# Reading an antibody interface on a Dabb family protein

The most distinctive residue at this site is a tryptophan, the only one in the whole target. It sits on a β-strand, with an arginine on a strand nearby and helices supplying the rest of the surface. The target is a Dabb family protein from Microbacteriaceae, and the sequence used here may be one domain of it. The binder is an antibody Fv, a heavy chain (HC) paired with a light chain (LC).

Structures and outcomes alike are computed, not measured: each effect comes from comparing how a structure prediction model scores the interfaces. Whether any of these designs really binds is unknown.

Target sequence: MIRHCSLWKFTDNAPAGLMEELTDAFYAAAGEIPSVRACHVGENMGYLPTNHDFALTIDFDDLDGYREYVAHDRHMELFKSYLEPYLESRAAVQFELRAD

Starting binder: VH: EVQLVESGGGLVQPGGSLRLSCAASGFTISDYWMHWVRQAPGKGLEWIGEIYSGRNEINVHEKFKDRFTISVDKAKNSAYLQMNSLRAEDTAVYYCTRFWEVDEFNLDRDVWGQGTLVTVSS VL: DIQLTQSPSSLSASVGDRVTITCRASESIYEYPMNYLQWYQQKPGKAPKLLIYAAKWLESGVPSRFSGSGSGTDFTLTISSLQPEDFATYYCQQSGDGYTFGQGTKLEIK

Predicted structure:
Amino acid sequence: MIRHCSLWKFTDNAPAGLMEELTDAFYAAAGEIPSVRACHVGENMGYLPTNHDFALTIDFDDLDGYREYVAHDRHMELFKSYLEPYLESRAAVQFELRAD
Amino acid sequence: EVQLVESGGGLVQPGGSLRLSCAASGFTISDYWMHWVRQAPGKGLEWIGEIYSGRNEINVHEKFKDRFTISVDKAKNSAYLQMNSLRAEDTAVYYCTRFWEVDEFNLDRDVWGQGTLVTVSS
Amino acid sequence: DIQLTQSPSSLSASVGDRVTITCRASESIYEYPMNYLQWYQQKPGKAPKLLIYAAKWLESGVPSRFSGSGSGTDFTLTISSLQPEDFATYYCQQSGDGYTFGQGTKLEIK
Repeated sequence: MIRHCSLWKFTDNAPAGLMEELTDAFYAAAGEIPSVRACHVGENMGYLPTNHDFALTIDFDDLDGYREYVAHDRHMELFKSYLEPYLESRAAVQFELRAD
Repeated sequence: EVQLVESGGGLVQPGGSLRLSCAASGFTISDYWMHWVRQAPGKGLEWIGEIYSGRNEINVHEKFKDRFTISVDKAKNSAYLQMNSLRAEDTAVYYCTRFWEVDEFNLDRDVWGQGTLVTVSS
Repeated sequence: DIQLTQSPSSLSASVGDRVTITCRASESIYEYPMNYLQWYQQKPGKAPKLLIYAAKWLESGVPSRFSGSGSGTDFTLTISSLQPEDFATYYCQQSGDGYTFGQGTKLEIK
């Protein structure tokens, strides 16, 4: 099982309520994308001045699951609606979860 | 600003060699698949090959494999196309490009240089 | 190599017309959940410009009069209301197995 982590910074012109809409949309899309095993998203709590604005974690069985997610229509719709117009920068990592 | 600038084109005789350069700015070239594409006068687009220098992966189309070599100099943030045993049919505008690829964010846009003309003629 | 055949090879149309260009692949370029087909526009003396990626998704900054459809082996580029600046040559490209371009479709404005 792998975990994809993504951190996002949005442009100054991002509309009010973007994070709330994005949160709802991601949880809805996660329910429709077969390869998604777990999904958690959240807005930055503001504890450190260098923090990004929004975070996403998604779990997949393997890398093919990640590729399905990225290419899925529900993800592409999110990208076109919320990320393409407003995303300034991102950081991401995929790592293997330790077996328990 | 993300840019690709090709150079090194010119007039060369049949049988000659030429090295084309592609200077990248605004992004790190070794993080992406870089491609070479050519277009003969009045003709369509023809893919030559690709390189992902971050993992030393190189694919050159069988048509060019014995005469053309693709490389990257990470320190100069540049890609190169080495062309040997040139023929008249190699006359074309040569583009370097970073194609669109599937990505969660798709922030990394399709990028083309303006091209460099290679003319093979005696 | 996967061959791409465009139709027509050239056409003339008037401003405001709906224009349709087709691209047929010699074998399927669909790999669930994506079609690996792009559309490019090229004006004389310029590099190609990406219009559509993955058969149907509009590249940022491209006018909404452009659209793509199709799956598997048969794909269509549509311009819903032709504008004077749309005079160009259009290419489809597959990225499913290596890279191949269609032969091009030259669009002339009457």

Residues are numbered sequentially along each chain, not by an antibody scheme.

The tryptophan is W8, and in the starting model HC F105 lies against it, along with L83 and R90. Beside it, HC E104 hydrogen-bonds to H4 and Y69. HC V102 touches V70 and A71, HC N106 meets F79, HC L107 meets L87, and HC R109 forms a salt bridge with E84. On the light chain, Y32 and P33 lie along E68, M34 covers A71, and Y53 touches M76. LC K56 pairs with D73, while LC W57 spreads over D73, M76, E77 and K80.

Each step below mutates the reference, meaning the best design so far.

## HC E104->H with HC F105->W

Does the antibody attach to the target better after HC E104->H and HC F105->W? No, the prediction is about as before, and the reference stays.

H104 loses E104's hydrogen bonds to H4 and Y69 and finds no lasting partner. W105 leaves W8 and L83 but keeps R90, adds Y69 and V70, and hydrogen-bonds to Y66. Its backbone also bonds to R90. The new contacts of the larger aromatic ring may offset what position 104 gives up.

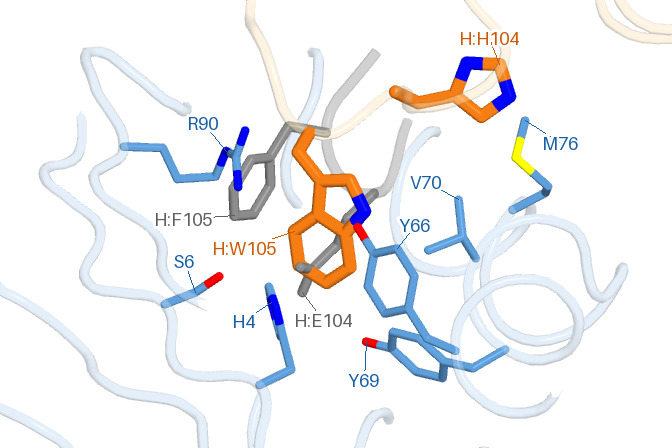
HC E104->H and HC F105->W near H4, Y66, Y69, V70 and R90, with the old side chains gray, the new ones orange and the target's residues blue. The close-ups each come from a single predicted structure, whose polar contacts are dashed; the description keeps to bonds found in a majority of the models.

## HC E104->V with LC Y53->H

Up, down or flat: how does the variant with HC E104->V and LC Y53->H affect binding? Down, by a large predicted margin, so the reference stays.

E104 had bonded to H4 and Y69, and LC Y53 had rested on M76. The model doesn't place the variant reliably, so new contacts can't explain the result. Valine can't replace glutamate's charge or hydrogen bonds, which may contribute, but this step can't separate the two mutations.

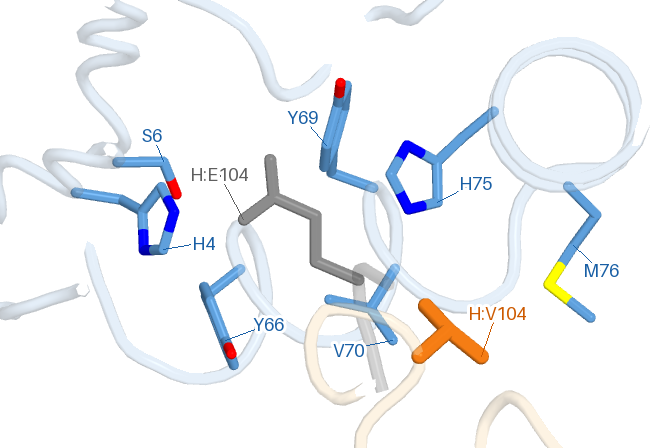
HC E104->V near H4, S6, Y69 and V70.

## HC E104->D

Is this binder improved by HC E104->D alone? It appears not; predicted binding worsens, and the reference stays.

Aspartate keeps the negative charge but is one carbon shorter. The bonds to H4 and Y69 disappear, leaving only a faint touch on R90. In this version of the loop, the shorter side chain may simply not reach its old partners.

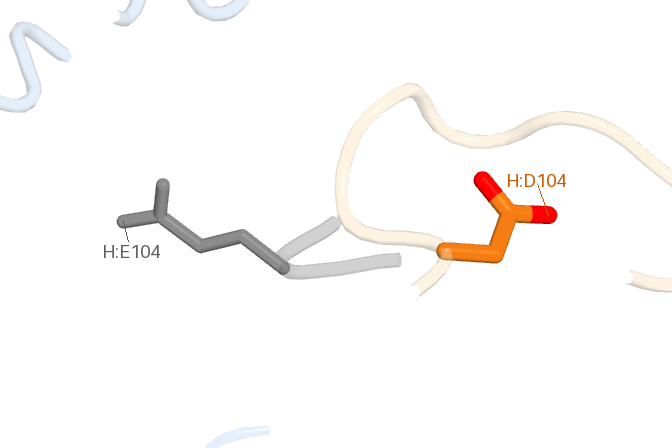
HC E104->D, with the old binder laid onto the new pose and no target residue close enough to be drawn.

## HC R109->Y with LC W57->F

Does the antibody attach better once HC R109->Y and LC W57->F are both in place? No, it is predicted to attach far less well. The reference stays.

R109 had paired with E84, and W57 had covered D73, M76, E77 and K80. Again there is no trustworthy pose for the variant, so its contacts don't settle the cause. Tyrosine lacks arginine's positive charge and phenylalanine is smaller than tryptophan; either loss could matter.

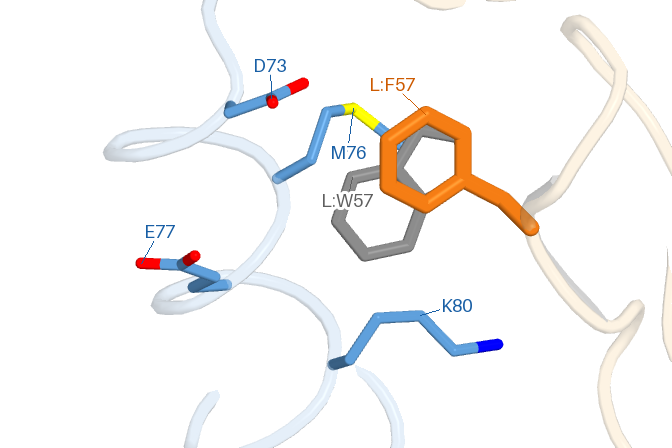
LC W57->F near D73, M76, E77 and K80, with the variant laid onto the earlier design's pose.

## HC F105->D

Up, down or flat: what does HC F105->D do to binding? Up, says the prediction, and this variant becomes the new reference.

F105 had lain against W8, L83 and R90. D105 gives up L83 but stays beside W8 and R90, hydrogen-bonding to W8 and forming a salt bridge with R90. Its backbone bonds to R90 too. Nearby, HC D103 now hydrogen-bonds to Y66, and E104 gains a bond to S6 and contact with W8. The likely reason is charge: an acid can answer R90 in a way phenylalanine can't.

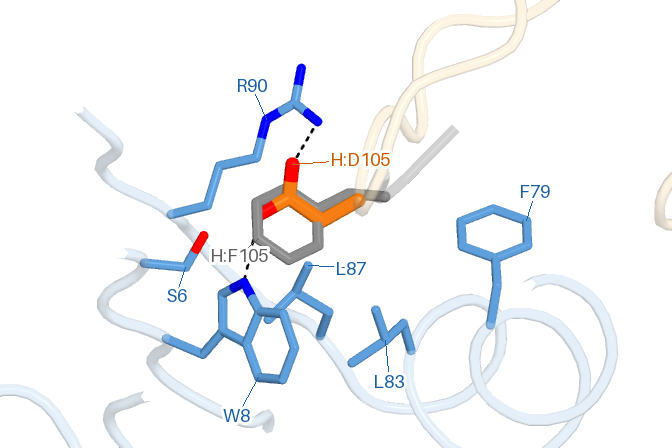
HC F105->D near S6, W8, L83 and R90.

## HC E104->L

Is the new reference improved by HC E104->L? It appears not; predicted binding falls by a large margin, and the reference stays.

E104 now has hydrogen bonds to H4, S6 and Y69, plus a backbone bond to H75. L104 keeps only light touches on H4, Y66 and R90. The disturbance spreads: D103 loses Y66 and D105 loses W8, though N106 regains F79. Leucine's side chain can't hydrogen-bond, a plausible reason for the drop among these polar partners.

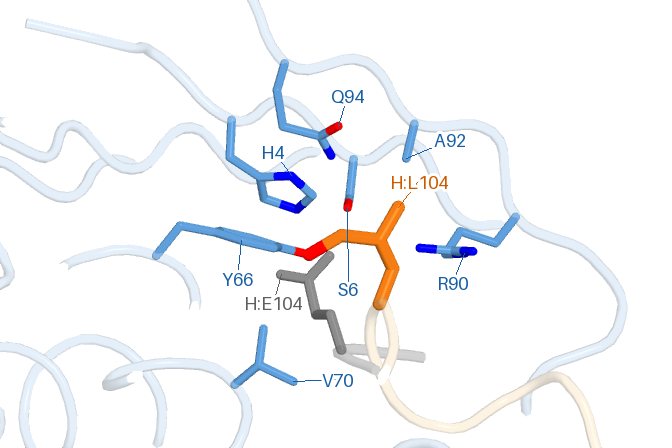
HC E104->L near H4, S6, Y66, V70 and R90.

## HC E104->N with LC P33->Q

Does the antibody attach better with HC E104->N and LC P33->Q? No, it is predicted to attach far less well, and the reference stays.

N104 only grazes H4, Y66, V70 and R90, without E104's hydrogen bonds. Q33 brushes E68, A71 and H72, where proline had sat more firmly. D105 loses W8, while LC Y32 moves from E68 to D64 and R67. Asparagine is polar but uncharged, so the missing negative charge may be part of the problem. The pairing leaves each mutation's share unknown.

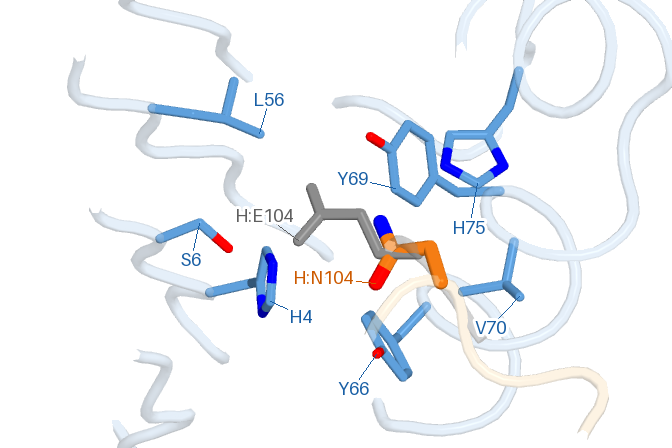
HC E104->N near H4, S6, Y66, Y69 and H75.

## HC D103->Y with LC P33->Y

Up, down or flat: how do HC D103->Y and LC P33->Y together affect binding? Up, by the prediction, and the pair enters the new reference.

HC Y103 exchanges D103's bond to Y66 for contact with R90. LC Y33 gives up A71 and H72, but hydrogen-bonds to D64 and lies along D64, R67 and E68. LC Y32 shifts from E68 to R67, and HC L107 loses F79. Tyrosine offers both a broad ring and a polar hydroxyl, which may suit the mixed surface facing LC 33. The gain still belongs to the pair.

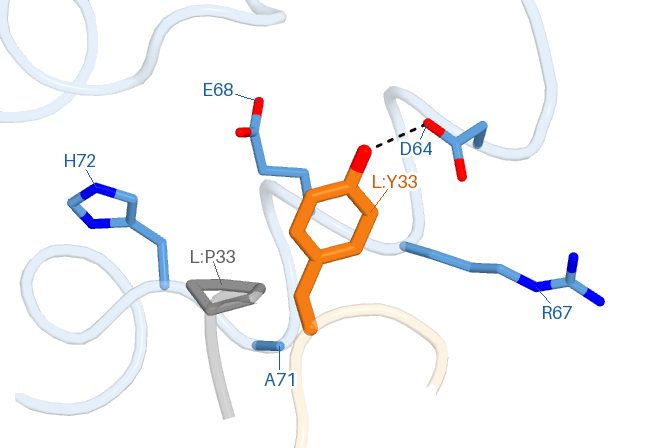
LC P33->Y near D64, R67, E68, A71 and H72.

## HC L107->P with LC Y33->E

Is the reference improved by HC L107->P and LC Y33->E? It appears not; binding is predicted to worsen, and the reference stays.

P107 leaves L87 for R90. LC E33 loses D64 and R67 and sits close to E68, which has the same charge. Some contacts do appear: LC Y32 hydrogen-bonds to R67, and HC E104 reaches Y66 while losing touch with H75. Repulsion between E33 and E68 is a reasonable suspect, though the proline may also contribute.

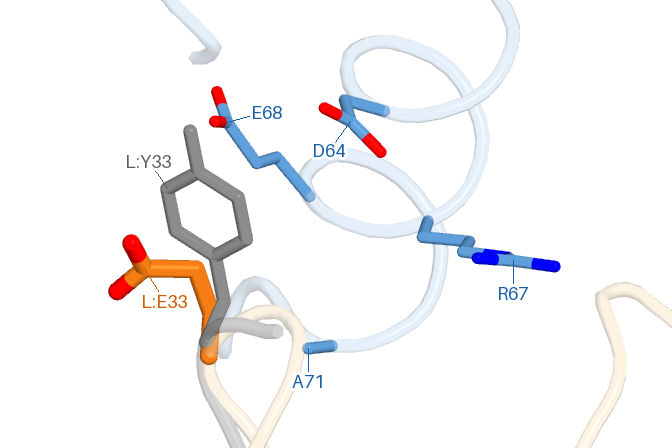
LC Y33->E near D64, R67, E68 and A71.

## HC L107->F with HC R109->T

Does the antibody attach better after HC L107->F and HC R109->T? No, less well by the prediction, so the reference stays.

F107 moves from L87 to F79. T109 finds no lasting contact, and R109's salt bridge with E84 is gone. Farther along the loop, Y103 loses R90 and E104 loses its bonds to S6 and Y69. Threonine carries no charge to offer E84, which may explain some of the loss, but the mutations aren't tested apart.

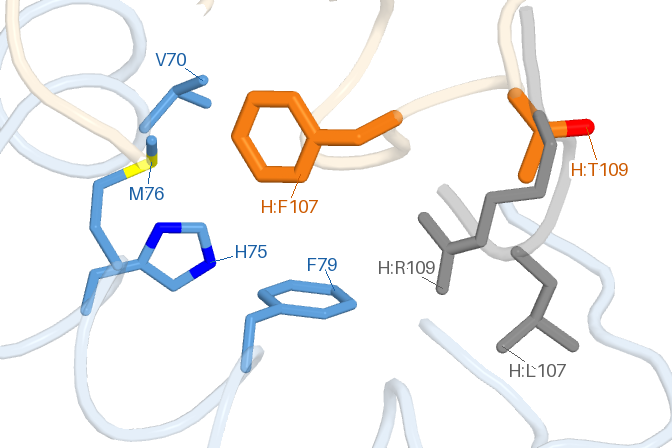
HC L107->F and HC R109->T near V70, H75, M76 and F79, with the old binder laid onto the new pose.

## HC V102->F with HC E104->D

Up, down or flat: how does the variant with HC V102->F and HC E104->D affect binding? Up, according to the prediction, and it becomes the new reference.

V102 had only a slight touch on V70; F102 covers V70, A71 and M76. D104 keeps the bond to H4, makes a side-chain bond to H75 and a backbone bond to R90, and loses S6 and Y69. D105 turns from W8 toward H75, F79 and L83, while Y103 lets go of R90. The larger aromatic ring probably suits this greasy patch. E104->D looked unfavorable alone in the original loop, so its effect may depend on its neighbors.

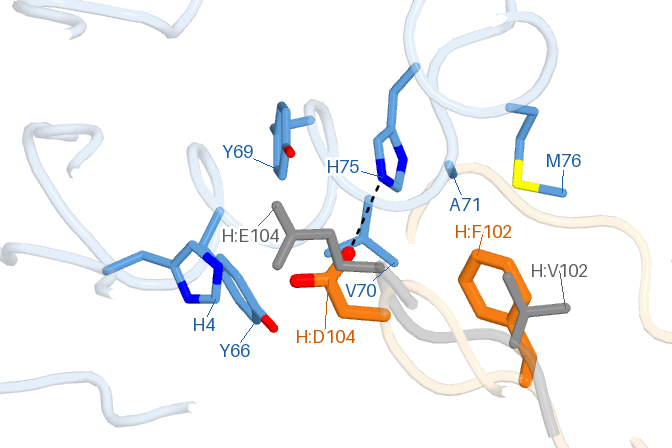
HC V102->F and HC E104->D near H4, V70, A71, H75 and M76.

## LC Y53->V

Is the reference improved by LC Y53->V? It appears not; the prediction is essentially unchanged, and the reference stays.

Y53 rests on M76 and hydrogen-bonds to K80, whereas V53 holds on to neither. Losing both at so little predicted cost suggests that this edge of the interface contributes little.

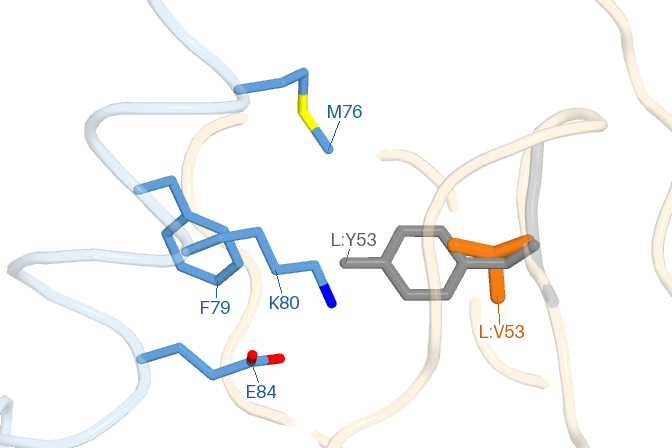
LC Y53->V near M76, F79, K80 and E84.

## LC Y33->H with LC M34->N

Does the antibody attach better with LC Y33->H and LC M34->N? No, it is predicted to attach far less well. The reference stays.

H33 hydrogen-bonds to E68 but loses D64 and R67. N34 stays on A71, bonding to its backbone, and also bonds to D73. On the heavy chain, W100 gains M76 and D104 gains S6, but D104 loses V70 and its backbone bond to R90, and D105 loses its bond to H75. New polar contacts clearly don't guarantee a gain; histidine's smaller reach is one possible cause.

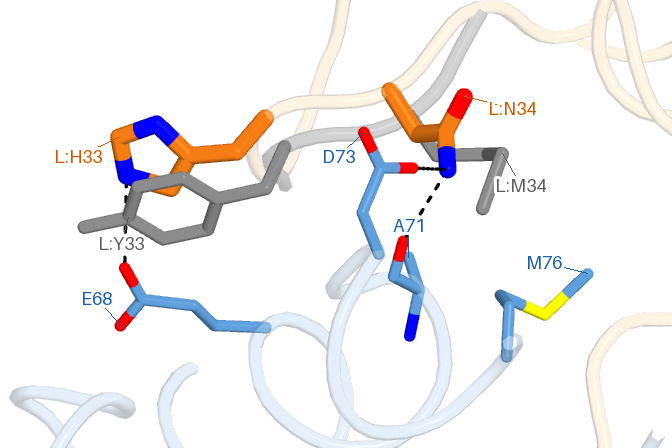
LC Y33->H and LC M34->N near E68, A71, D73 and M76, with the old binder laid onto the new pose.

## HC D105->E with LC Y33->V

Up, down or flat: where do HC D105->E and LC Y33->V take binding? Down, by a large predicted margin, and the reference stays.

E105 keeps its bond to H75 and touches more than before: W8, H75, F79, L83 and L87. Its contacts therefore don't explain the fall. V33 keeps only E68, losing D64 and R67. Valine has no polar group to replace tyrosine's hydroxyl, a possible reason, but the longer acid at 105 can't be cleared.

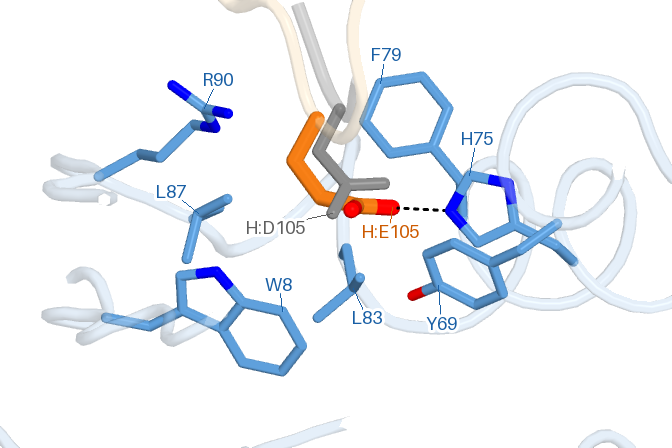
HC D105->E near W8, H75, F79, L83 and L87.

## HC D104->N with LC L58->V

Is the reference improved by HC D104->N and LC L58->V? It appears not; binding is predicted to worsen, and the reference stays.

N104 loses D104's contacts with H4, H75, V70 and R90, and D105 lets go of H75 and L83. V58 keeps the backbone bond to K80 that L58 made. The contact losses therefore center on 104, where the missing charge may matter, although the two mutations were made together.

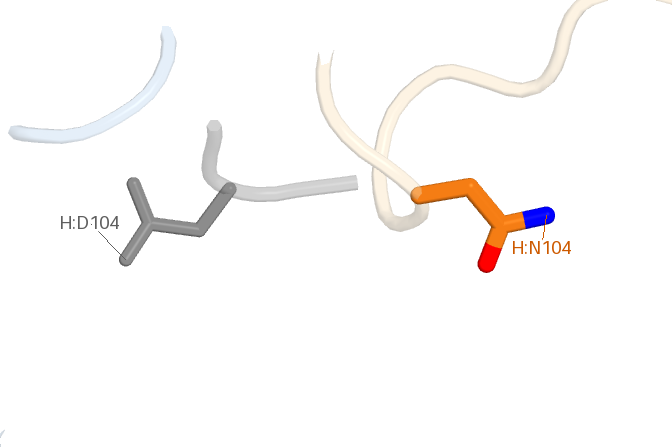
HC D104->N, with the old binder laid onto the new pose and no target residue close enough to be drawn.

## The best design

The overall best is the reference set by HC V102->F with HC E104->D. It also carries HC D103->Y, HC F105->D and LC P33->Y, and is predicted to bind far better than the start.

Final binder: VH: EVQLVESGGGLVQPGGSLRLSCAASGFTISDYWMHWVRQAPGKGLEWIGEIYSGRNEINVHEKFKDRFTISVDKAKNSAYLQMNSLRAEDTAVYYCTRFWEFYDDNLDRDVWGQGTLVTVSS VL: DIQLTQSPSSLSASVGDRVTITCRASESIYEYYMNYLQWYQQKPGKAPKLLIYAAKWLESGVPSRFSGSGSGTDFTLTISSLQPEDFATYYCQQSGDGYTFGQGTKLEIK

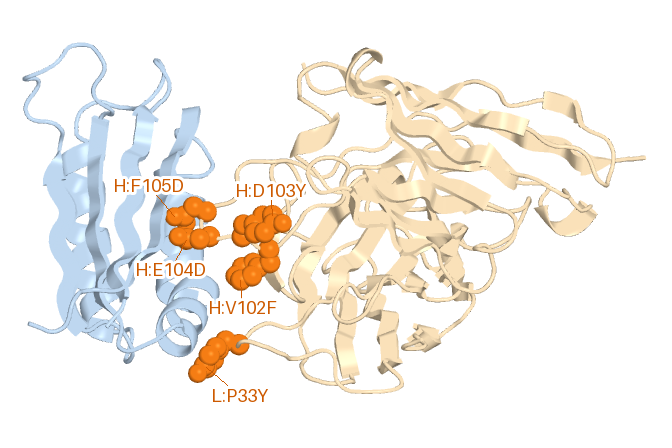
The whole final complex, with the target pale blue, the binder pale orange and the side chains that differ from the start shown as orange spheres.

## What this target wants from a binder

The predictions favor a heavy-chain loop that puts a large aromatic residue at 102, over V70, A71 and M76, followed by acids at 104 and 105. At 104, an acid faces H4 and H75. Leucine fails there on its own, and asparagine loses in both of its pairings. The best acid length seems to depend on the surrounding loop. At 105, aspartate beats phenylalanine in a clean test, and it ends up beside H75, F79 and L83. Glutamate looks risky there, but was tried only alongside another mutation.

On the light chain, tyrosine at 33 is favored beside D64, R67 and E68. Glutamine, glutamate, histidine and valine all appear in losing pairs, so avoiding them is sensible but not proven. Another acid near E68 is an especially doubtful choice. Keeping LC W57 over D73, M76 and E77, and LC M34 on A71, is also prudent, while LC Y53 has room to change, at least to valine.

HC L107 and HC R109 are best left alone for now, since every change there came in a losing pair. R109's salt bridge with E84 is absent from the final model's contacts, so its value remains uncertain. LC E59 sits near E84 with the same charge, a spot where further negative charge would be unwise.